# Designing a nanobody against acylphosphatase

The starting design is a 118-residue nanobody that sits along a strand of acylphosphatase and reaches onto a neighbouring helix. All structures and binding outcomes here are computed, and none has been measured.

Target: MTKALRINVTGRVQGVGFRYTAQQKASRLRLTGWVRNERDGSVEIRAEGEPEQLAALLDWLEAGGPPCSRISRIDHFPVEPQGTFSRFSVEY

Starting design: QVQLVESGGGLVQAGGSLRLSCVVSGSTIGRYNVGWYRQAPGKQRELVAAISDDDRIIYVDSVKGRFTISKDNAKKTVYLQMNSLKPEDTADYFCNLWPWGTIGNDVWGQGTQVTVSS

A model of the two together, with the target as the first chain:
Amino acid sequence: MTKALRINVTGRVQGVGFRYTAQQKASRLRLTGWVRNERDGSVEIRAEGEPEQLAALLDWLEAGGPPCSRISRIDHFPVEPQGTFSRFSVEY
Amino acid sequence: QVQLVESGGGLVQAGGSLRLSCVVSGSTIGRYNVGWYRQAPGKQRELVAAISDDDRIIYVDSVKGRFTISKDNAKKTVYLQMNSLKPEDTADYFCNLWPWGTIGNDVWGQGTQVTVSS
């Protein structure tokens, strides 16, 4: 059954290829949604898909995420799926 | 088995205030993320504010400066103080709690209706 998460990632996460790497990882996990930079320096992710793939995304972030980034904090929020995304995209 | 009882909603004019309460039974709340969600008619349930399991507070942009989330671990109660209410805040309001790693919240209370008239 499709689930959704909103995820906020804090640290040295902008300007280091984070969004591109997250898009590639989420796409390999067959997740849909988006990743974007926030004005406060954090990265926001909305991911939709199967619970196991969402858990794998969280595990990947907890393990350090993109190799050139330095994650200091991950917050995640279960949300309802919109069901409107056909792919995982970078938003600007 | 966790139960969530929201209260404090009502009809209020724009610019007014309400304080919502959520009493949690069947669990403690001090080691969990807790939050308030809302669902406007015809829309999906959306996050409004949260307190992380290490007490960091997050608000969505539309409510920053107007809403304040708080909790009382001893009373197992989560609060949402809503000031400067706007008609777009009209929704059913729900609380929940989740440990880190939770993918979906499966248990919900009945919610409490907030209606803001212009």

Numbering is sequential along each chain, not by an antibody scheme. Residues belong to the binder unless marked as the target's.

CDR2 faces target Arg73, Asp75 and Phe77, while framework residues meet the target from Phe77 to Gln82. In CDR3, Trp98 lies along the strand, and Trp100 and Ile103 rest against the helix. Each trial modifies the best design so far, and only improvements are kept.

## Trial 1

Gly101 hydrogen-bonds through its backbone to target His76, and Asp106 forms a salt bridge with target Lys3. Is G101Q/D106F a gain, a loss or a wash?

Prediction: A loss. The variant cannot be placed reliably on the target, so its contacts offer no explanation.

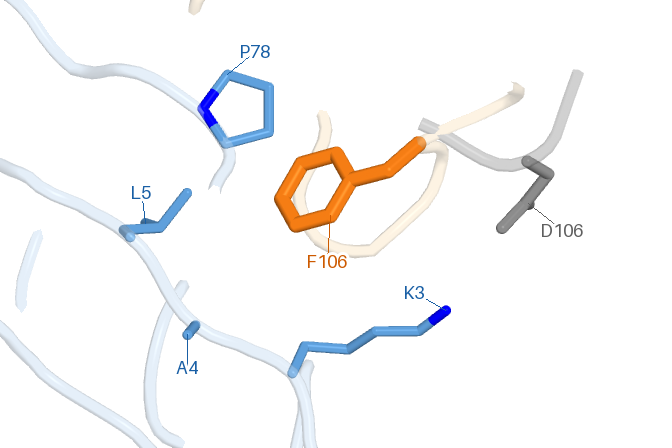
D106F near target Lys3 and Pro78, with the old side chain gray, the new one orange and target residues blue. Each close-up shows one of several predicted models, with close polar atoms joined by dashes; only those that persist from model to model count as bonds in the text.

## Trial 2

Gly101 has only its backbone bond, and Asn105 leans on target Pro78. Should G101K/N105D count as an upgrade, a downgrade or neither?

Prediction: Essentially a lateral move. Lys101 touches target Leu58 and forms salt bridges with target Asp59 and Glu62. However, Asp105 has no stable partner and Thr102 loses its backbone bond to target His76, so gains and losses may cancel.

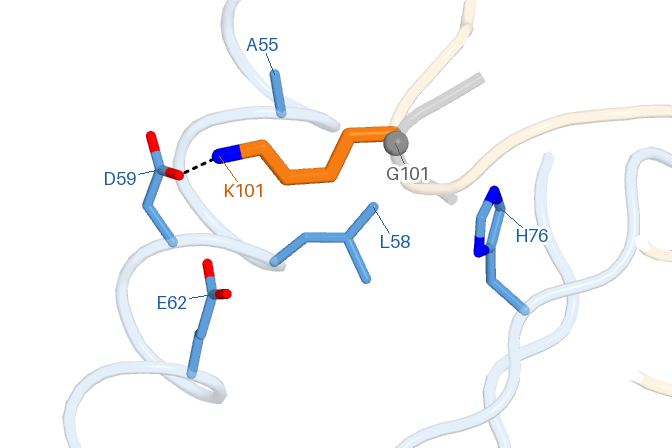
G101K beside target Leu58, Asp59, Glu62 and His76.

## Trial 3

Asp54 and Arg56 meet target Arg73, Ile58 covers target Asp75 and Phe77, and Gly101 bonds to target His76. How does D54E/R56K/I58S/G101I affect recognition?

Prediction: Recognition suffers badly. No dependable binding arrangement emerges, and the four substitutions cannot be judged separately.

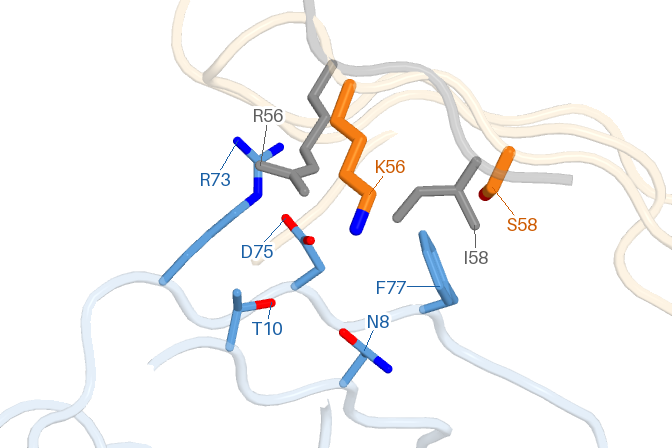
R56K/I58S near target Arg73, Asp75 and Phe77.

## Trial 4

Ile58 still lies against target Asp75 and Phe77, with Gly101 at target His76. Would I58H/G101K help or hurt?

Prediction: It helps, and both substitutions are kept. His58 preserves the packing and adds a hydrogen bond to target Asp75. Lys101 retains the backbone bond, touches target Leu58 and pairs with target Asp59. Each gives an acidic group a partner, which plausibly explains their joint benefit.

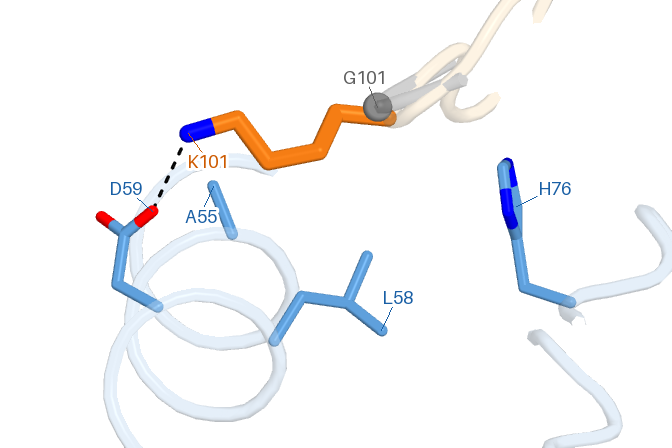
G101K beside target Leu58, Asp59 and His76.

## Trial 5

Arg56 lies against the similarly charged target Arg73 and now pairs with target Asp75. Ile103 contacts target Lys3, Leu5, Pro51, Leu54 and Ala55. A quick check on R56Q/I103V: gain, loss or wash?

Prediction: A wash. Gln56 sheds both the repulsion and the salt bridge, perhaps an even trade. The smaller Val103 still reaches target Leu5, Pro51 and Leu54.

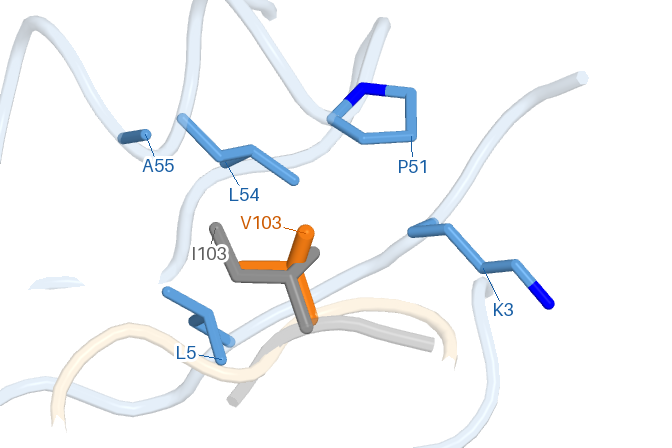
I103V among target Leu5, Pro51, Leu54 and Ala55.

## Trial 6

Pro99 only grazes target His76, while Ile103 occupies the hydrophobic patch around target Leu54. Is P99K/I103P a step up, down or sideways?

Prediction: Sideways. Lys99 remains marginal, and Pro103 keeps most of the packing, suggesting that the patch accepts several nonpolar shapes.

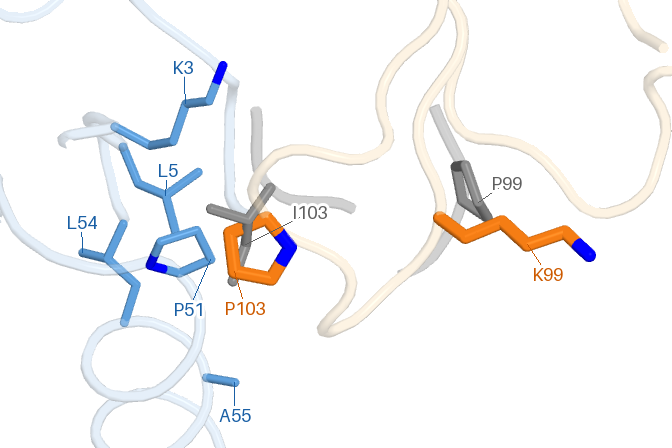
I103P/P99K with target Leu5, Pro51, Leu54 and Ala55.

## Trial 7

Arg31 in CDR1 makes no lasting contact, and Ser52 just brushes target Asp75. What does R31I/S52I do to recognition?

Prediction: Recognition improves, and both substitutions carry forward. Ile52 packs against target Asp75 and Phe77, while Ile31 stays out of contact. Better coverage of the aromatic ring is the likelier cause, though neither substitution is tested alone.

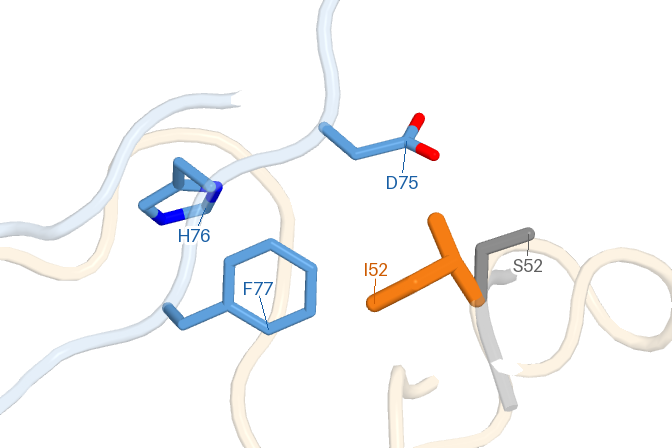
S52I beside target Asp75, His76 and Phe77.

## Trial 8

Ile52 now covers target Asp75 and Phe77. Asp53 and Asp55 skim target Arg73, and Pro99 skims target His76. Does I52P/D53E/D55N/P99G help or hurt?

Prediction: It hurts greatly. Pro52 gives up the packing, and His58 loses its hold on target Asp75. Proline may distort CDR2, outweighing new hydrogen bonds from Gly99 and Trp100.

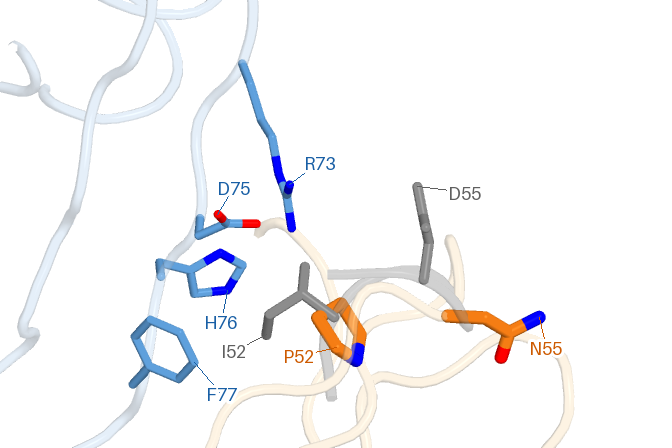
I52P/D55N near target Arg73, Asp75 and Phe77.

## Trial 9

Arg56 pairs with target Asp75, and Asn105 touches target Pro78. Does R56S/N105K bring a gain, a loss or a wash?

Prediction: A loss. Ser56 replaces the salt bridge with a hydrogen bond, Lys105 finds no partner, and Trp100 slips off target Leu58. These losses apparently exceed the few contacts gained elsewhere.

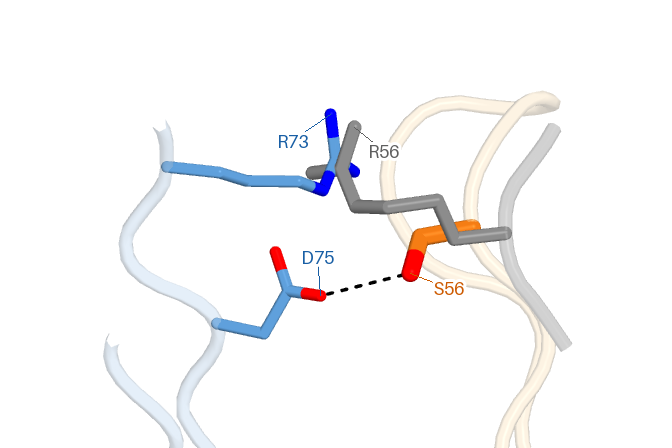
R56S beside target Arg73 and Asp75.

## Trial 10

Thr28 and Gly30 sit outside the interface in CDR1, Pro99 grazes target His76, and Ile103 fills the hydrophobic patch. Is T28P/G30S/P99K/I103V a downgrade, an upgrade or neither?

Prediction: An upgrade, and all four are kept. Val103 touches target Lys3, Pro51 and Leu54, while the other three make little or no contact. Trp100 gains a hydrogen bond to target Glu62, and Tyr37 and Asp106 settle against target Pro78. Other contacts disappear, including the Asp106 salt bridge, so the benefit may come from a shift of the whole loop.

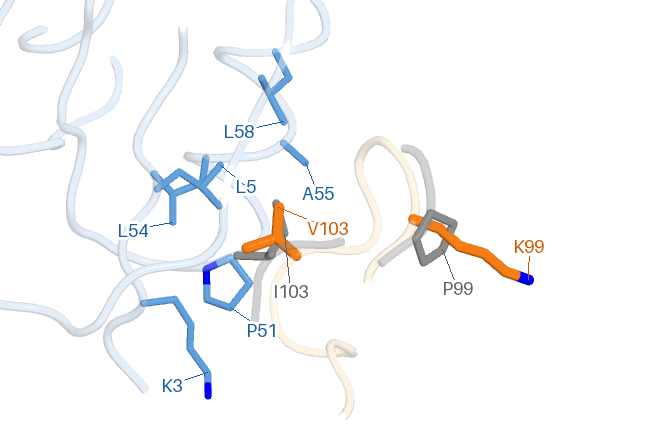
I103V/P99K with target Lys3, Pro51 and Leu54.

## Trial 11

Trp98 spans target His76, Phe77 and Pro78, and Asp106 also touches that proline. How does recognition respond to W98Y/D106G?

Prediction: It suffers severely. Tyr98 keeps the same partners, but Gly106 loses contact, and Trp100 and Lys101 each lose a hydrogen bond. A smaller ring and a flexible glycine may support CDR3 less well.

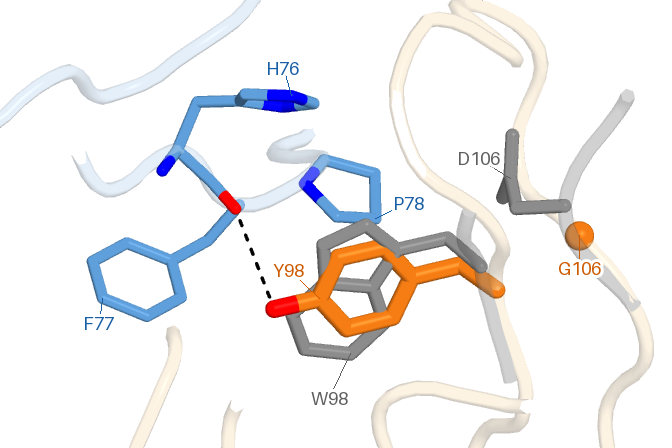
W98Y/D106G beside target His76, Phe77 and Pro78.

## Trial 12

Trp100 contacts target Leu58, Glu62, Ile74 and His76, while Asp106 rests on target Pro78. Would W100L/D106Y help or hurt?

Prediction: It hurts. Tyr106 keeps the proline contact, but Leu100 reaches only target Leu58, and Lys101 loses its salt bridges. Leucine is probably too small to span helix and strand.

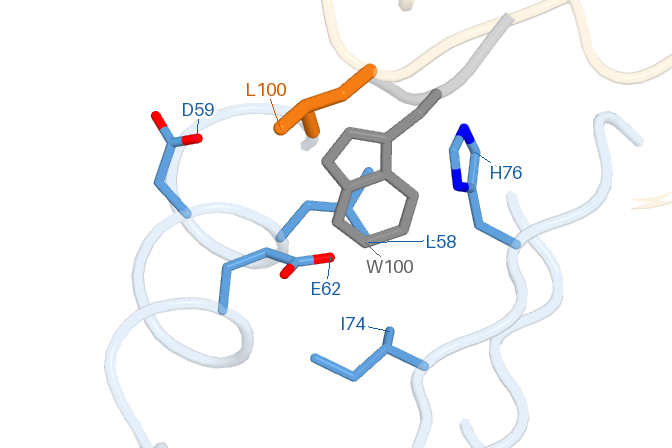
W100L among target Leu58, Glu62, Ile74 and His76.

## Trial 13

Asp55 has no regular partner, whereas Arg56 touches target Arg73 and pairs with target Asp75. Gain, loss or wash for D55L/R56E?

Prediction: Loss. Leu55 adds no contact, and Glu56 lies against target Arg73 without forming a salt bridge. Reversing the charge may simply exchange one repulsion for another, since target Asp75 is nearby.

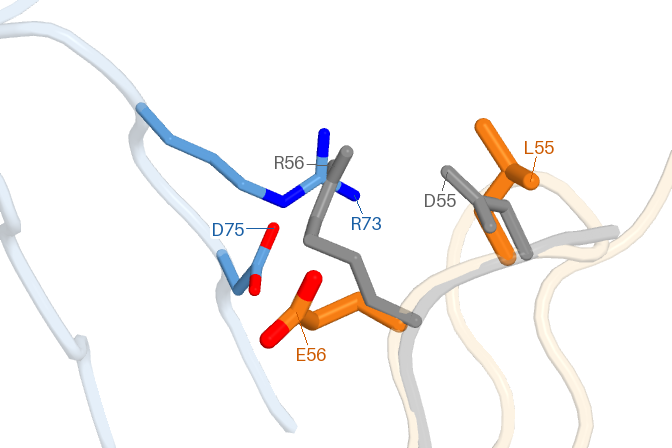
R56E/D55L near target Arg73 and Asp75.

## Trial 14

Arg56 bridges to target Asp75, and Val103 meets target Lys3, Pro51 and Leu54. Where does R56K/V103A stand against the best design so far?

Prediction: It is a large downgrade. Lys56 stays close to the positive target Arg73 but lacks the salt bridge, and Ala103 no longer reaches target Leu54. Both changes could contribute.

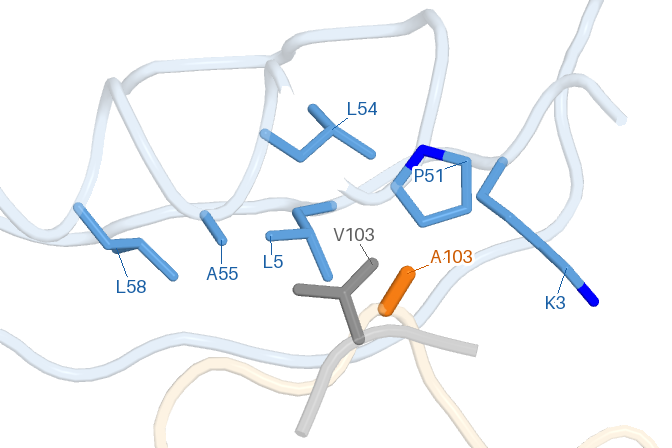
V103A among target Lys3, Pro51 and Leu54.

## Trial 15

Neither Ile29 in CDR1 nor Thr102 in CDR3 now touches the target consistently. What is the effect of I29L/T102E on recognition?

Prediction: Recognition improves, and both substitutions stay. Neither new residue makes a lasting contact, although Val103 now reaches target Leu5. The contacts leave this gain largely unexplained.

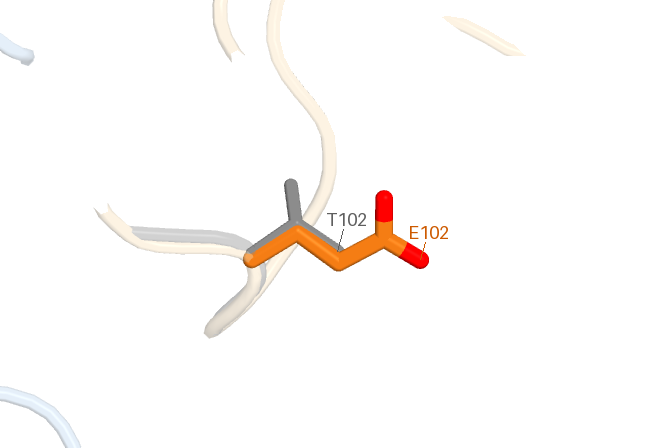
T102E, with no target residue close enough to be drawn.

## Trial 16

Arg56 pairs with target Asp75, and Lys101 with target Asp59 and Glu62. Lys99 and Gly104 brush target His76 and Lys3, respectively. Does R56K/K99N/K101R/G104D help or hurt?

Prediction: It hurts greatly. Lys56 loses its salt bridge and Arg101 disengages, while Asp104 meets target Pro51. CDR3 may have shifted, and conserving charge does not preserve the modelled pairings here.

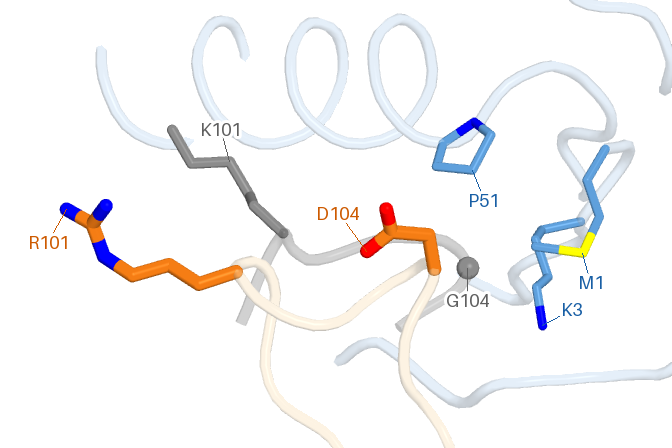
K101R/G104D with target Met1, Lys3 and Pro51, the old binder laid onto the new pose.

## Trial 17

Ile52 covers target Asp75 and Phe77, while Pro28, Ile57 and Asn105 have no stable contacts. Is P28K/I52R/I57T/N105G a gain, a loss or a wash?

Prediction: A loss. Arg52 pairs with target Asp75 but leaves target Phe77 and approaches the positive target Arg73. Arg56 and His58 lose their bonds to that aspartate, suggesting competition for one partner.

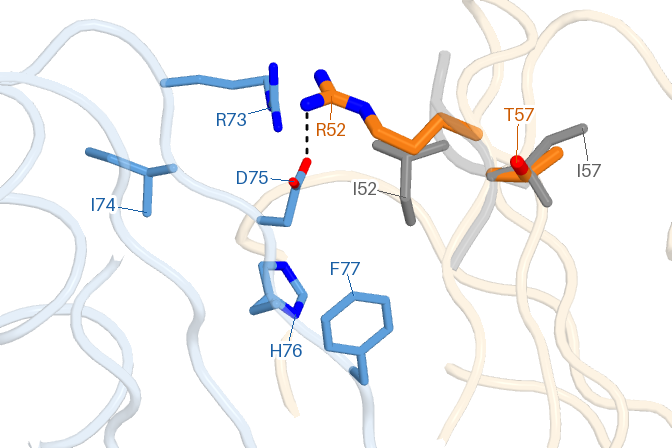
I52R/I57T near target Arg73, Asp75 and Phe77.

## Trial 18

Trp100 spans helix and strand, and Val103 sits in the hydrophobic patch. Asp106 touches target Pro78, which Asn96 hardly reaches. Would N96D/W100R/V103L/D106Q be an upgrade, a downgrade or neither?

Prediction: A large downgrade. Arg100 forms salt bridges with target Asp59 and Glu62 but leaves the strand, and Lys101 loses its backbone bond. Leu103 stays on the patch, while Gln106 drifts away. The new charge pairs seem unable to replace the lost packing.

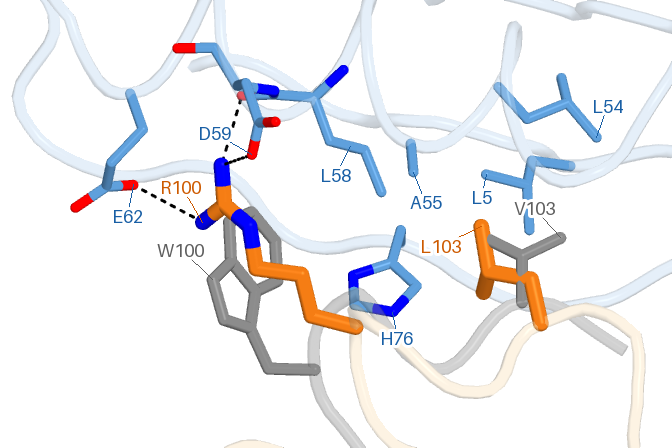
V103L/W100R with target Leu54, Leu58, Asp59 and Glu62.

## Trial 19

Arg56 contacts target Arg73 and Asp75, and Gly104 skims target Lys3. How does R56Y/G104D change recognition?

Prediction: Recognition suffers badly. Tyr56 rests on target Arg73, which gains a salt bridge from Asp53, and Asp104 meets target Pro51. However, positions 52, 56 and 58 each lose an interaction with target Asp75, a likely part of the cost.

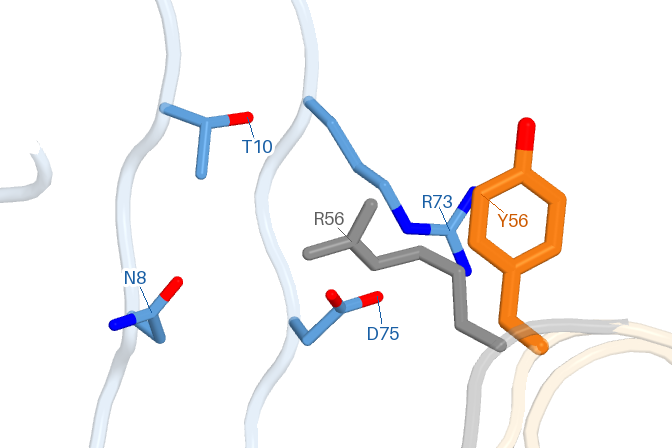
R56Y near target Asn8, Thr10, Arg73 and Asp75.

## Which design is best overall?

The design from trial 15 is predicted to bind far better than the start, with a confidently modelled interface. It carries T28P/I29L/G30S/R31I/S52I/I58H/P99K/G101K/T102E/I103V.

Final design: QVQLVESGGGLVQAGGSLRLSCVVSGSPLSIYNVGWYRQAPGKQRELVAAIIDDDRIHYVDSVKGRFTISKDNAKKTVYLQMNSLKPEDTADYFCNLWKWKEVGNDVWGQGTQVTVSS

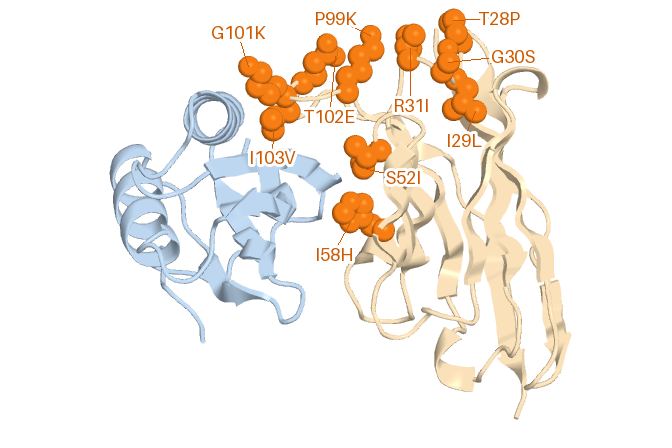
The final complex, with the target pale blue, the binder pale orange and side chains that differ from the start as orange spheres.

## What does this target want from a binder?

Along the strand, the predictions favor nonpolar cover for target Phe77, supplied by Leu47, Ala50, Ile52 and Trp98. They also favor polar partners for target Asp75: a hydrogen bond from His58 and a salt bridge from Arg56, though glutamine at 56 appears tolerable. Framework Tyr37, Gln44 and Arg45, never varied, hold the target from Pro78 to Gln82.

At the helix, they favor a large aromatic at 100 that also reaches the strand, lysine at 101 facing target Asp59 and Glu62, and a medium-sized nonpolar side chain at 103.

The predictions argue against proline or arginine at 52, smaller residues at 98 or 100, arginine at 100 or 101, alanine at 103, aspartate at 104, and most replacements of Arg56 or any of those tried for Asp106. Because every trial combines substitutions, these individual preferences remain inferences. Across the trials, a new salt bridge looks useful only when the surrounding packing and hydrogen bonds survive.